# Designing an antibody Fv against a Micromonospora flavin reductase

The target, flavin reductase from Micromonospora: MWTCDACGRDWPCPATRATPTDAARRATLIPEFSRITRRAIRDLRGRPGGPDPIAIVRRFLWFLPLTDEEARAVALRLR

The starting Fv, numbered sequentially along each chain: VH: EVQLQESGPSLVKPSQTLSLTCSVTGDSITSNYWSWIRKFPGNKLEYMGYIDSDGSTLYHPSLKSRISITRDTSKNQYYLQLNSVTTEDTATYYCASNSGRVWGAGTTVTVSS VL: DIVLTQSPATLSVTPGDSVSLSCRASQSDVVIVHWYQQKSHESPRLLIKYDTVRASGIPSRFSGSGSGTDFTLSINSVETEDFGMYFCQQILQFPSTFGGGTKLEIK

The two are predicted to dock like this:
């Protein structure tokens, strides 16, 4: 389920994604959220009207400032 | 466009602190993250750590007890301190933007009596 | 730490040959690689970022790919200015780690 039970919005919640992260926090998040992104791409990509892989990467790896080209490359690697 | 240049001593005695400066031109050090990377004799590269745009740092676990990366935003410089050096710290030290997008020229530091 | 194993250690070629350089990650966890060239007496130069994306100013004869734990840098029609050391770096797992390098030398 890719929806936050507490706020009813897309998970991770907008409030979570707006919270600043420091370098140590980002390093902790990368392994877990890379695996989550791979799952989300499999679950969400390819459905009619579903999000493109760049949007999925930006949603689940929000703490990484990626260009569109970089996000596309990450999405391809995480398939 | 972005240029990085290392400066500091080329010879440091064992047990002393190695201190290096990276001078950055063509970008503000507060708009990116900045790394120190070293290359040992024999071509082995080690990522030592970085300082992020918010000033937070992350260090290689094997160096965590003796490394410090800091910055001076008014000079557009960031710094490496490595305490208690041994001959095993002999290497070419590079500063780099991001994890290696642009590298400085490198400075060779020898740790010897 | 993720160990990156590059092979071969040395690759001797004639200008015009097409070659592939291998980088293998020690774990199947999510890793993505950058590729660098380092010529004698120069600092490393970023060639390929995020497995496949050429860095700015890099000629199209360089390309990258990856599958599972295996990553490849390909050079189509090697030119004389291409000889030197090539390193891979994984960037998603901390600490970031480098492979041991492949020396590309002109036969």
């Amino acid at each position: 389920m890719w929806t936050c039970d507490a706020c009813g919005r897309d998970w991770p919640c907008p409030a979570t994604r707006a919270t600043p992260t420091d370098a140590a926090r980002r390093a902790t998040l990368i392994p877990e959220f890379s695996r989550i992104t791979r799952r989300a791409i499999r679950d969400l990509r390819g459905r009619p009207g579903g999000p493109d892989p760049i949007a999925i990467v930006r949603r689940f790896l929000w703490f990484l400032p990626l260009t569109d080209e970089e996000a596309r490359a990450v999405a391809l690697r995480l398939r | 466009e972005v240029q990085l240049q290392e400066s500091g001593p080329s010879l440091v005695k064992p047990s002393q602190t190695l201190s290096l400066t990276c001078s950055v031109t063509g970008d503000s050090i507060t708009s990116n993250y900045w790394s120190w990377i070293r290359k040992f004799p024999g071509n082995k590269l080690e990522y030592m750590g970085y300082i992020d745009s918010d000033g937070s740092t992350l260090y290689h676990p094997s160096l965590k007890s003796r490394i410090s990366i800091t910055r001076d935003t008014s000079k557009n410089q960031y710094y490496l301190q490595l305490n208690s050096v041994t001959t095993e710290d002999t290497a070419t030290y590079y500063c780099a933007s991001n994890s290696g997008r642009v590298w400085g020229a490198g400075t060779t530091v020898t740790v010897s009596s | 730490d993720i160990v990156l194993t590059q092979s071969p250690a040395t690759l001797s070629v004639t200008p015009g040959d097409s070659v592939s350089l291998s980088c293998r990650a020690s774990q199947s966890d999510v890793v993505i690689v950058h590729w660098y060239q380092q010529k004698s007496h120069e600092s490393p130069r970023l060639l390929i970022k995020y497995d496949t994306v050429r860095a700015s100013g890099i000629p199209s004869r360089f390309s990258g790919s990856g599958s599972g734990t295996d990553f490849t840098l390909s050079i189509n029609s090697v030119e004389t200015e291409d000889f030197g050391m090539y390193f891979c770096q994984q960037i998603l797992q901390f600490p970031s780690t480098f492979g041991g390098g492949t020396k590309l030398e002109i036969k």

All structures and binding effects here are computed rather than measured, so they may be mistaken.

## CDR-L1, CDR-L2 and CDR-H2

Q: What does light-chain V31->I do in CDR-L1?

A: Predicted binding is essentially unchanged, so the starting design remains the running best. V31 hydrogen-bonds to target R77 through its backbone, and I31 does the same. Both side chains are nonpolar and branch close to the backbone, so the loop probably keeps its shape.

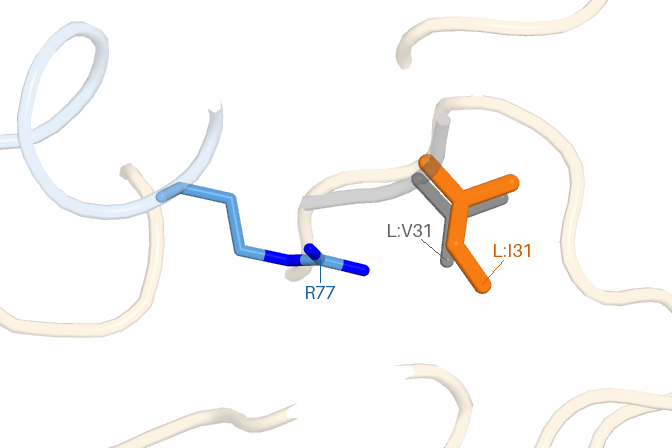
Light-chain V31->I near target R77, with the old side chain in gray, the new one in orange and the target in blue. These views use one predicted model apiece and draw its polar contacts as dashes; some don't hold up in repeat predictions, and the text doesn't count them.

Q: What about heavy-chain D54->K and L58->F together with light-chain K49->G and D51->Y?

A: This variant is a large predicted loss and is dropped. Before the change, light-chain K49 and D51 form salt bridges with target E70 and R77. Heavy-chain L58 rests against target A23 and A24, while D54 grazes T21 and D22. The variant cannot be placed reliably on the target. Removing well-matched charges is a plausible cause, but no single mutation can be blamed.

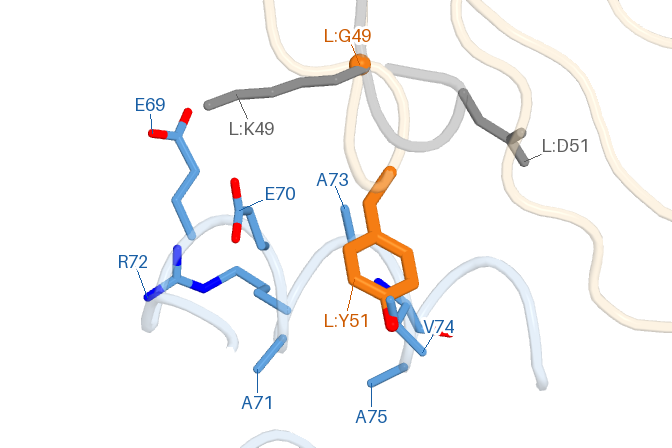
Light-chain D51->Y and K49->G laid onto the earlier design's pose, beside target residues E69 to A75.

Q: How does heavy-chain Y50->Q fare in CDR-H2?

A: It gives a predicted gain and becomes the running best. The tyrosine lies against target A23, whereas the glutamine makes no lasting contact. Instead, heavy-chain D52 now touches A23 and heavy-chain L58 reaches target A27. Removing the ring may let the rest of the loop settle against these small alanines.

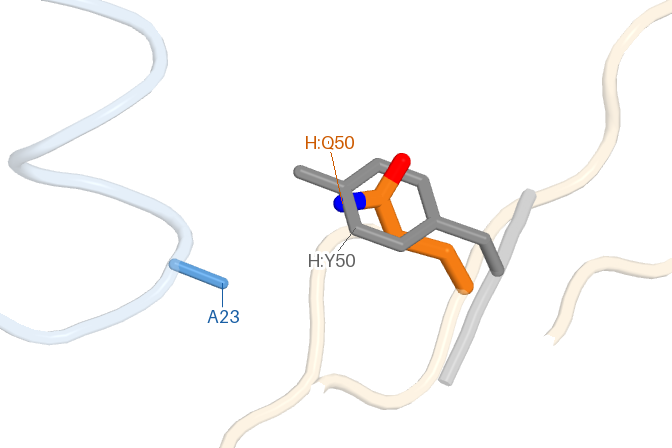
Heavy-chain Y50->Q next to target A23.

Q: What happens with heavy-chain D54->G and L58->V plus light-chain V30->G and F94->I?

A: The combination is predicted to destabilize the complex severely and is set aside. In the running best, heavy-chain D54 pairs with target R26 and L58 covers A24 and A27. Light-chain V30 sits against target S34, and F94 brushes A27. No dependable binding pose emerges for the variant. Every replacement is smaller and the glycines add flexibility, so lost packing, lost charge and looser loops could all contribute.

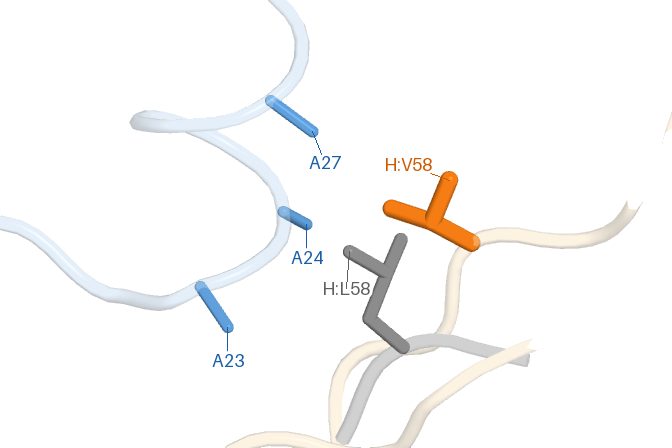
Heavy-chain L58->V beside target A23, A24 and A27.

## CDR-L1 and the CDR-H2 strand

Q: Does light-chain D29->N matter in CDR-L1?

A: Yes, it brings a large predicted loss, and D29 stays. The aspartate lies against target R35 and forms a salt bridge with it, while the asparagine holds no steady contact. Farther away, light-chain K49 loses its packing against target E70, and light-chain Y50 lets go of L66. Asparagine is nearly the same shape as aspartate, which points to the negative charge as the feature that counts.

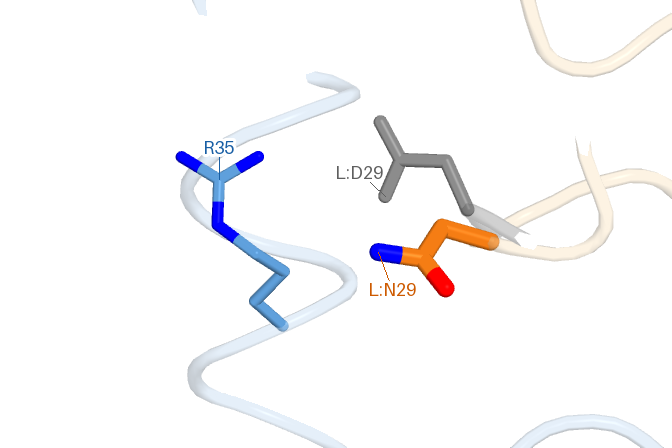
Light-chain D29->N near target R35.

Q: What comes of combining heavy-chain S56->E with light-chain D29->Q, I32->P and F94->L?

A: Predicted binding falls sharply, so none is kept. In the running best, heavy-chain S56 touches target D22 and hydrogen-bonds to the backbone of A23. Light-chain D29 pairs with target R35, I32 nestles against V74 and R77, and F94 skims A27. The variant has no trustworthy pose. Neutralizing D29 was already costly alone, though a glutamate near target D22 or a proline in CDR-L1 could also hurt.

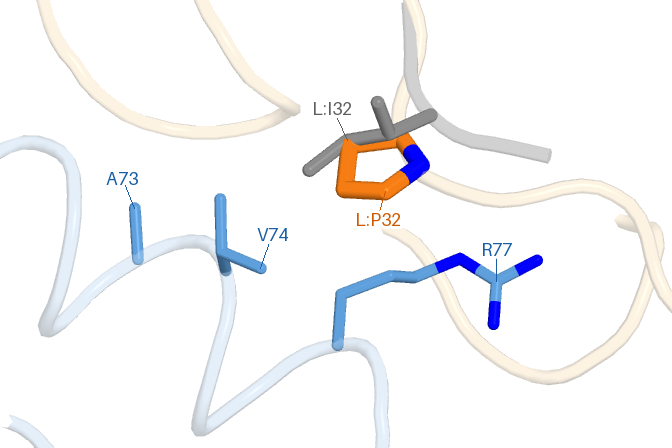
Light-chain I32->P beside target A73, V74 and R77.

Q: How does light-chain V31->Q compare with the running best?

A: It is predicted to destabilize the complex greatly, and V31 is retained. The valine's backbone hydrogen-bonds to target R77, but with glutamine the binding pose becomes uncertain. A backbone contact does not by itself explain such sensitivity to the side chain. Since isoleucine was tolerated, a branched, nonpolar residue may be needed to hold the loop in position.

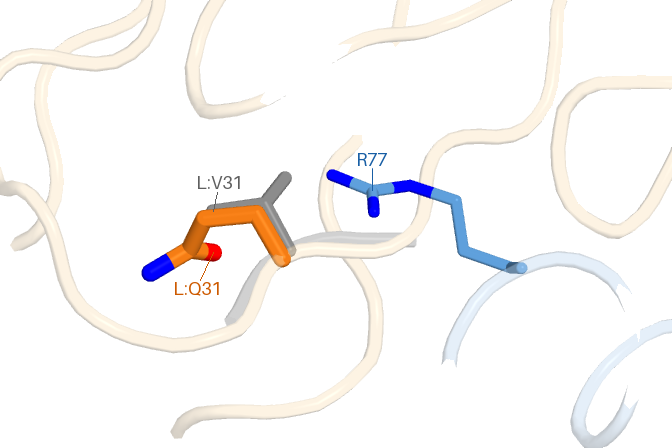
Light-chain V31->Q near target R77.

Q: What about heavy-chain T57->F and L58->F with light-chain D51->Q and V53->A?

A: The result is a large predicted loss, and the running best stands. Beforehand, heavy-chain T57 only grazes target A23 and A24, and L58 fits against A24 and A27. Light-chain D51 pairs with target R77, and V53 touches E69. The variant's placement is too uncertain to read contacts from. Adjacent phenylalanines may crowd the alanine patch, and glutamine cannot form a salt bridge, but these effects are not separated.

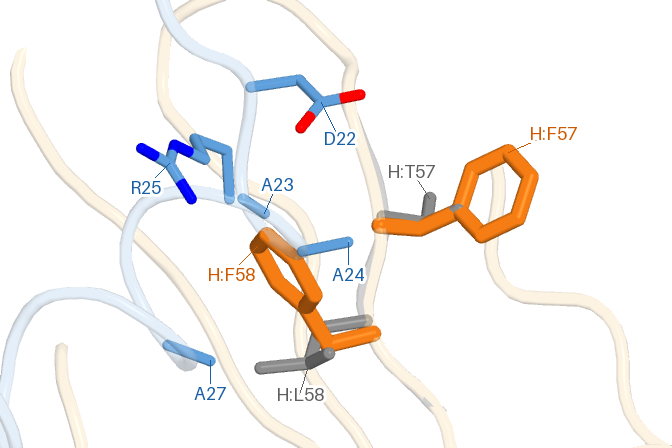
Heavy-chain L58->F and T57->F laid onto the earlier design's pose, beside target D22, A23, A24, R25 and A27.

## The light-chain aromatic positions

Q: What is the effect of light-chain Y50->F in CDR-L2?

A: It is predicted to stabilize the complex, and it joins heavy-chain Q50 in the new running best. Both rings lie against target L66, E70 and V74, so the contacts alone do not explain the gain. Dropping the hydroxyl may suit a patch that is partly hydrophobic.

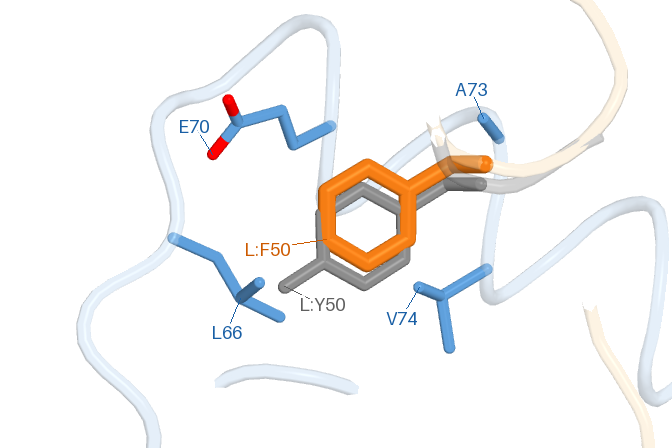
Light-chain Y50->F among target L66, E70, A73 and V74.

Q: And light-chain F94->W in CDR-L3?

A: There is no clear predicted change, so F94 stays for now. The phenylalanine only brushes target A27, while the larger tryptophan packs against it. There seems to be room for the bigger ring, but the extra contact brings no evident benefit.

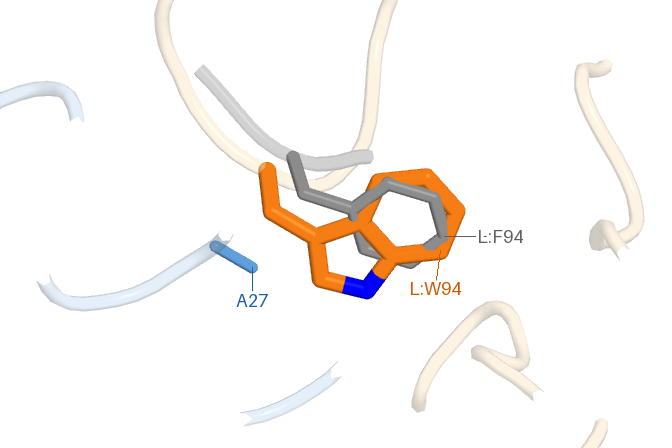
Light-chain F94->W next to target A27.

Q: What follows from heavy-chain S56->N with light-chain D29->F, I32->V and F50->A?

A: A large predicted loss follows, and the variant is discarded. The binder shifts on the target. Light-chain F29 lies against target I30 and S34, giving up the aspartate's salt bridges to R35 and R38. Light-chain V32 touches target A73 and V74 instead of V74 and R77, and A50 touches E69 and E70 but leaves L66 and V74.

Heavy-chain N56 loses the serine's hold on target D22 and A23, and heavy-chain D52 and D54 no longer pair with R26. Light-chain K49 gains a salt bridge to target E69 and Q93 reaches I30, but these apparently cannot replace what is lost.

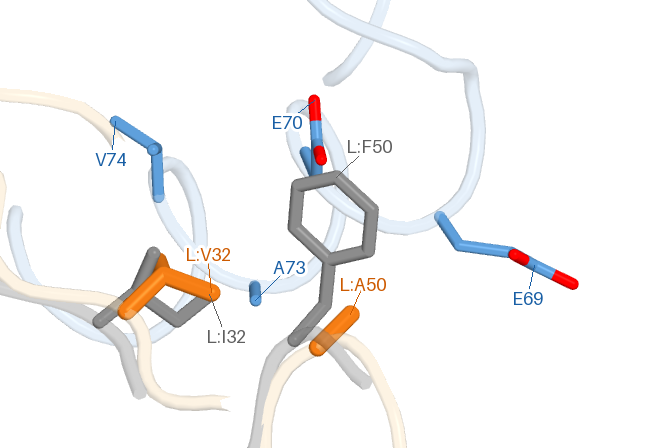
Light-chain F50->A and I32->V near target E69, E70, A73 and V74, with the old binder laid onto the new pose.

## CDR-L1 and the light-chain framework

Q: What does light-chain V30->P do in CDR-L1?

A: It is predicted to destabilize the complex and is not carried forward. The valine lies along target P31, S34 and R35. Proline keeps P31 and S34 but misses R35. Its ring may reach less far, or may constrain the backbone beside light-chain D29.

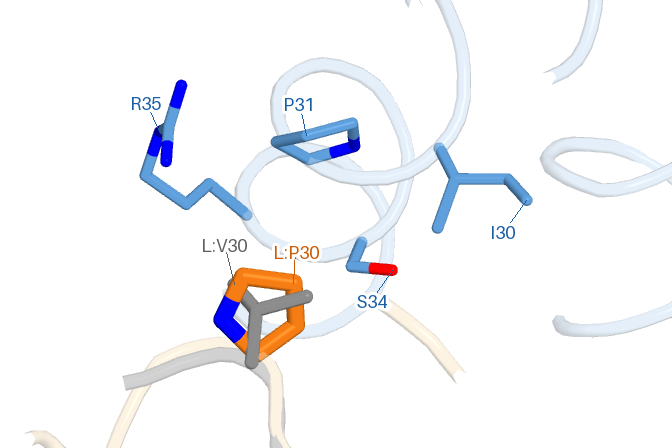
Light-chain V30->P beside target I30, P31, S34 and R35.

Q: How about light-chain K49->R in the framework?

A: Predicted binding holds about level, and K49 remains. Lysine and arginine both lie against target E70 and form a salt bridge with it. A long, positively charged side chain appears to be enough here.

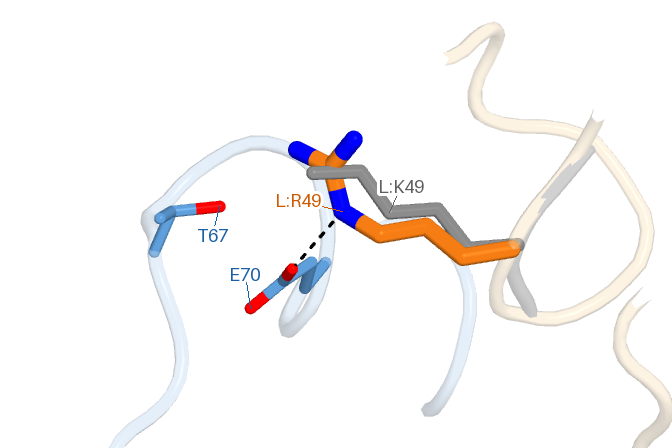
Light-chain K49->R near target T67 and E70.

Q: What happens when light-chain V31->L, I32->L, F50->Y and Q93->Y come together?

A: They produce a large predicted loss, leaving the running best as it is. In the light chain, L31 keeps the backbone hydrogen bond to target R77, and L32 still touches V74 and R77. However, Y50 retains only E70, losing L66 and V74. Y93 reaches target P31, where the glutamine had no steady contact.

Light-chain V30 trades target P31 and R35 for R38, and light-chain S28 loses a backbone hydrogen bond to R77, although heavy-chain D52 gains packing against R26. The leucines may reshape CDR-L1, but neither is tested alone.

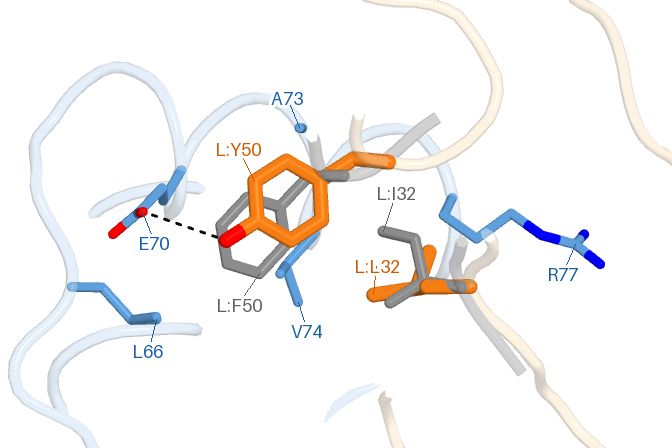
Light-chain F50->Y and I32->L among target L66, E70, A73, V74 and R77.

## The heavy-chain loops and their light-chain partners

Q: What about heavy-chain Q50->Y and S99->D with light-chain F50->Y and F94->W?

A: Together they give a predicted gain, and all four enter the running best. Heavy-chain Y50 regains target A23, and light-chain Y50 covers L66, E70 and V74 as the phenylalanine did. Light-chain W94 only skims target A27, and heavy-chain position 99, in CDR-H3, has no steady target contact before or after.

Heavy-chain Y33 now leans on target R26. Meanwhile heavy-chain D52 leaves A23, heavy-chain D54 loses its salt bridge to R26, and light-chain K49 loses packing against E70. These contacts do not readily explain the gain, and no mutation can take sole credit. The variant undoes both earlier improvements, suggesting that their value depends on the surrounding sequence.

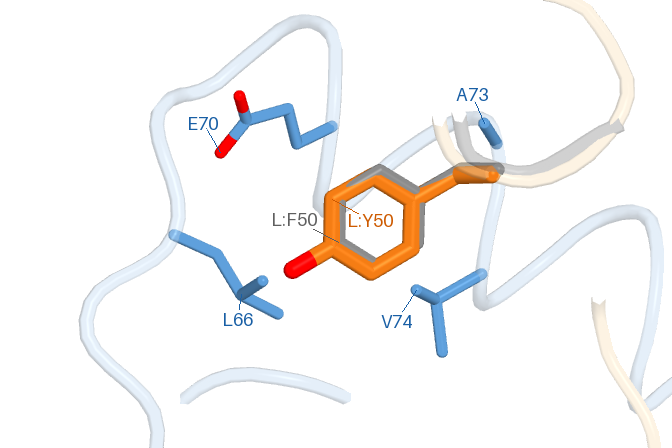
Light-chain F50->Y among target L66, E70, A73 and V74.

Q: Does heavy-chain D54->N make a difference in CDR-H2?

A: The prediction barely moves, so D54 is kept. The aspartate now only grazes target T21 and D22, and the asparagine makes no lasting contact. Heavy-chain Y50 picks up a hydrogen bond to target R26. This charge seems dispensable here, probably because it has no salt-bridge partner in this design.

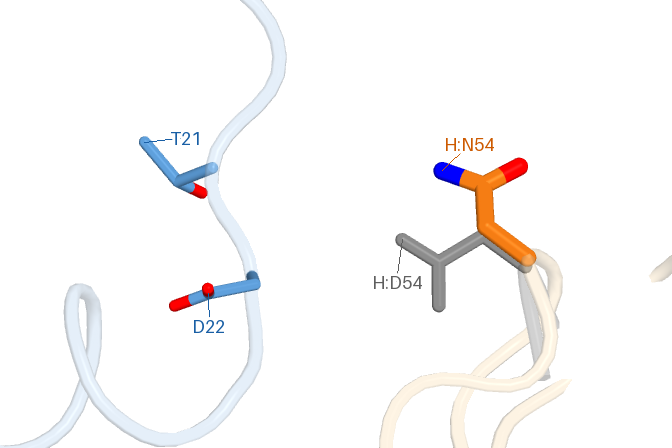
Heavy-chain D54->N near target T21 and D22.

## What this target wants

The best design overall differs from the start only by heavy-chain S99->D and light-chain F94->W, yet it represents a large predicted gain and has a confidently modelled interface.

Its sequence: VH: EVQLQESGPSLVKPSQTLSLTCSVTGDSITSNYWSWIRKFPGNKLEYMGYIDSDGSTLYHPSLKSRISITRDTSKNQYYLQLNSVTTEDTATYYCASNDGRVWGAGTTVTVSS VL: DIVLTQSPATLSVTPGDSVSLSCRASQSDVVIVHWYQQKSHESPRLLIKYDTVRASGIPSRFSGSGSGTDFTLSINSVETEDFGMYFCQQILQWPSTFGGGTKLEIK

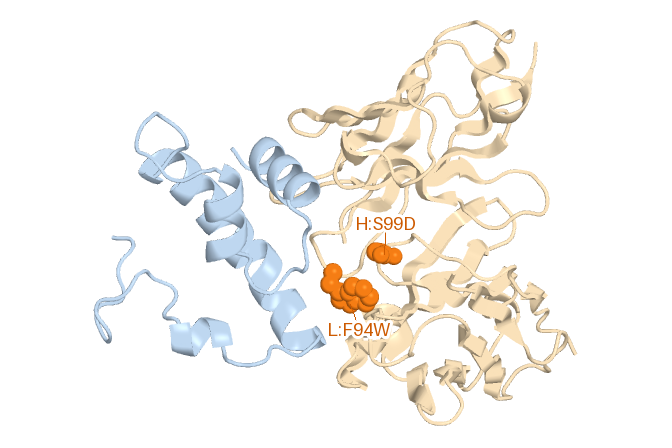
The whole final complex, with the target in pale blue, the binder in pale orange and the side chains that differ from the start as orange spheres.

The predictions favor matching the target's charges. Light-chain D29, facing target R35 and R38, is the clearest case, since even asparagine is costly. Light-chain position 49 takes lysine or arginine opposite target E70, and heavy-chain D52 pairs with target R26 throughout the best design's lineage as modelled at its start and end.

They also favor branched, nonpolar residues in CDR-L1: V30 along target P31, S34 and R35, valine or isoleucine at 31, and I32 against V74 and R77. Light-chain position 50 suits an aromatic ring over target L66, E70 and V74, with phenylalanine or tyrosine depending on context. On the heavy chain, the best design sets Y50, S56 and L58 against the target's patch of A23, A24 and A27, with Y33 on R26. Heavy-chain D99 and light-chain W94 are favored in combination with the two tyrosines at position 50, although neither makes substantial target contact.

The predictions argue against neutralizing light-chain D29, or placing proline at light-chain 30 or glutamine at 31. Replacing light-chain D51 or I32, or heavy-chain S56 or L58, also warrants caution, though those changes were tested only in combinations.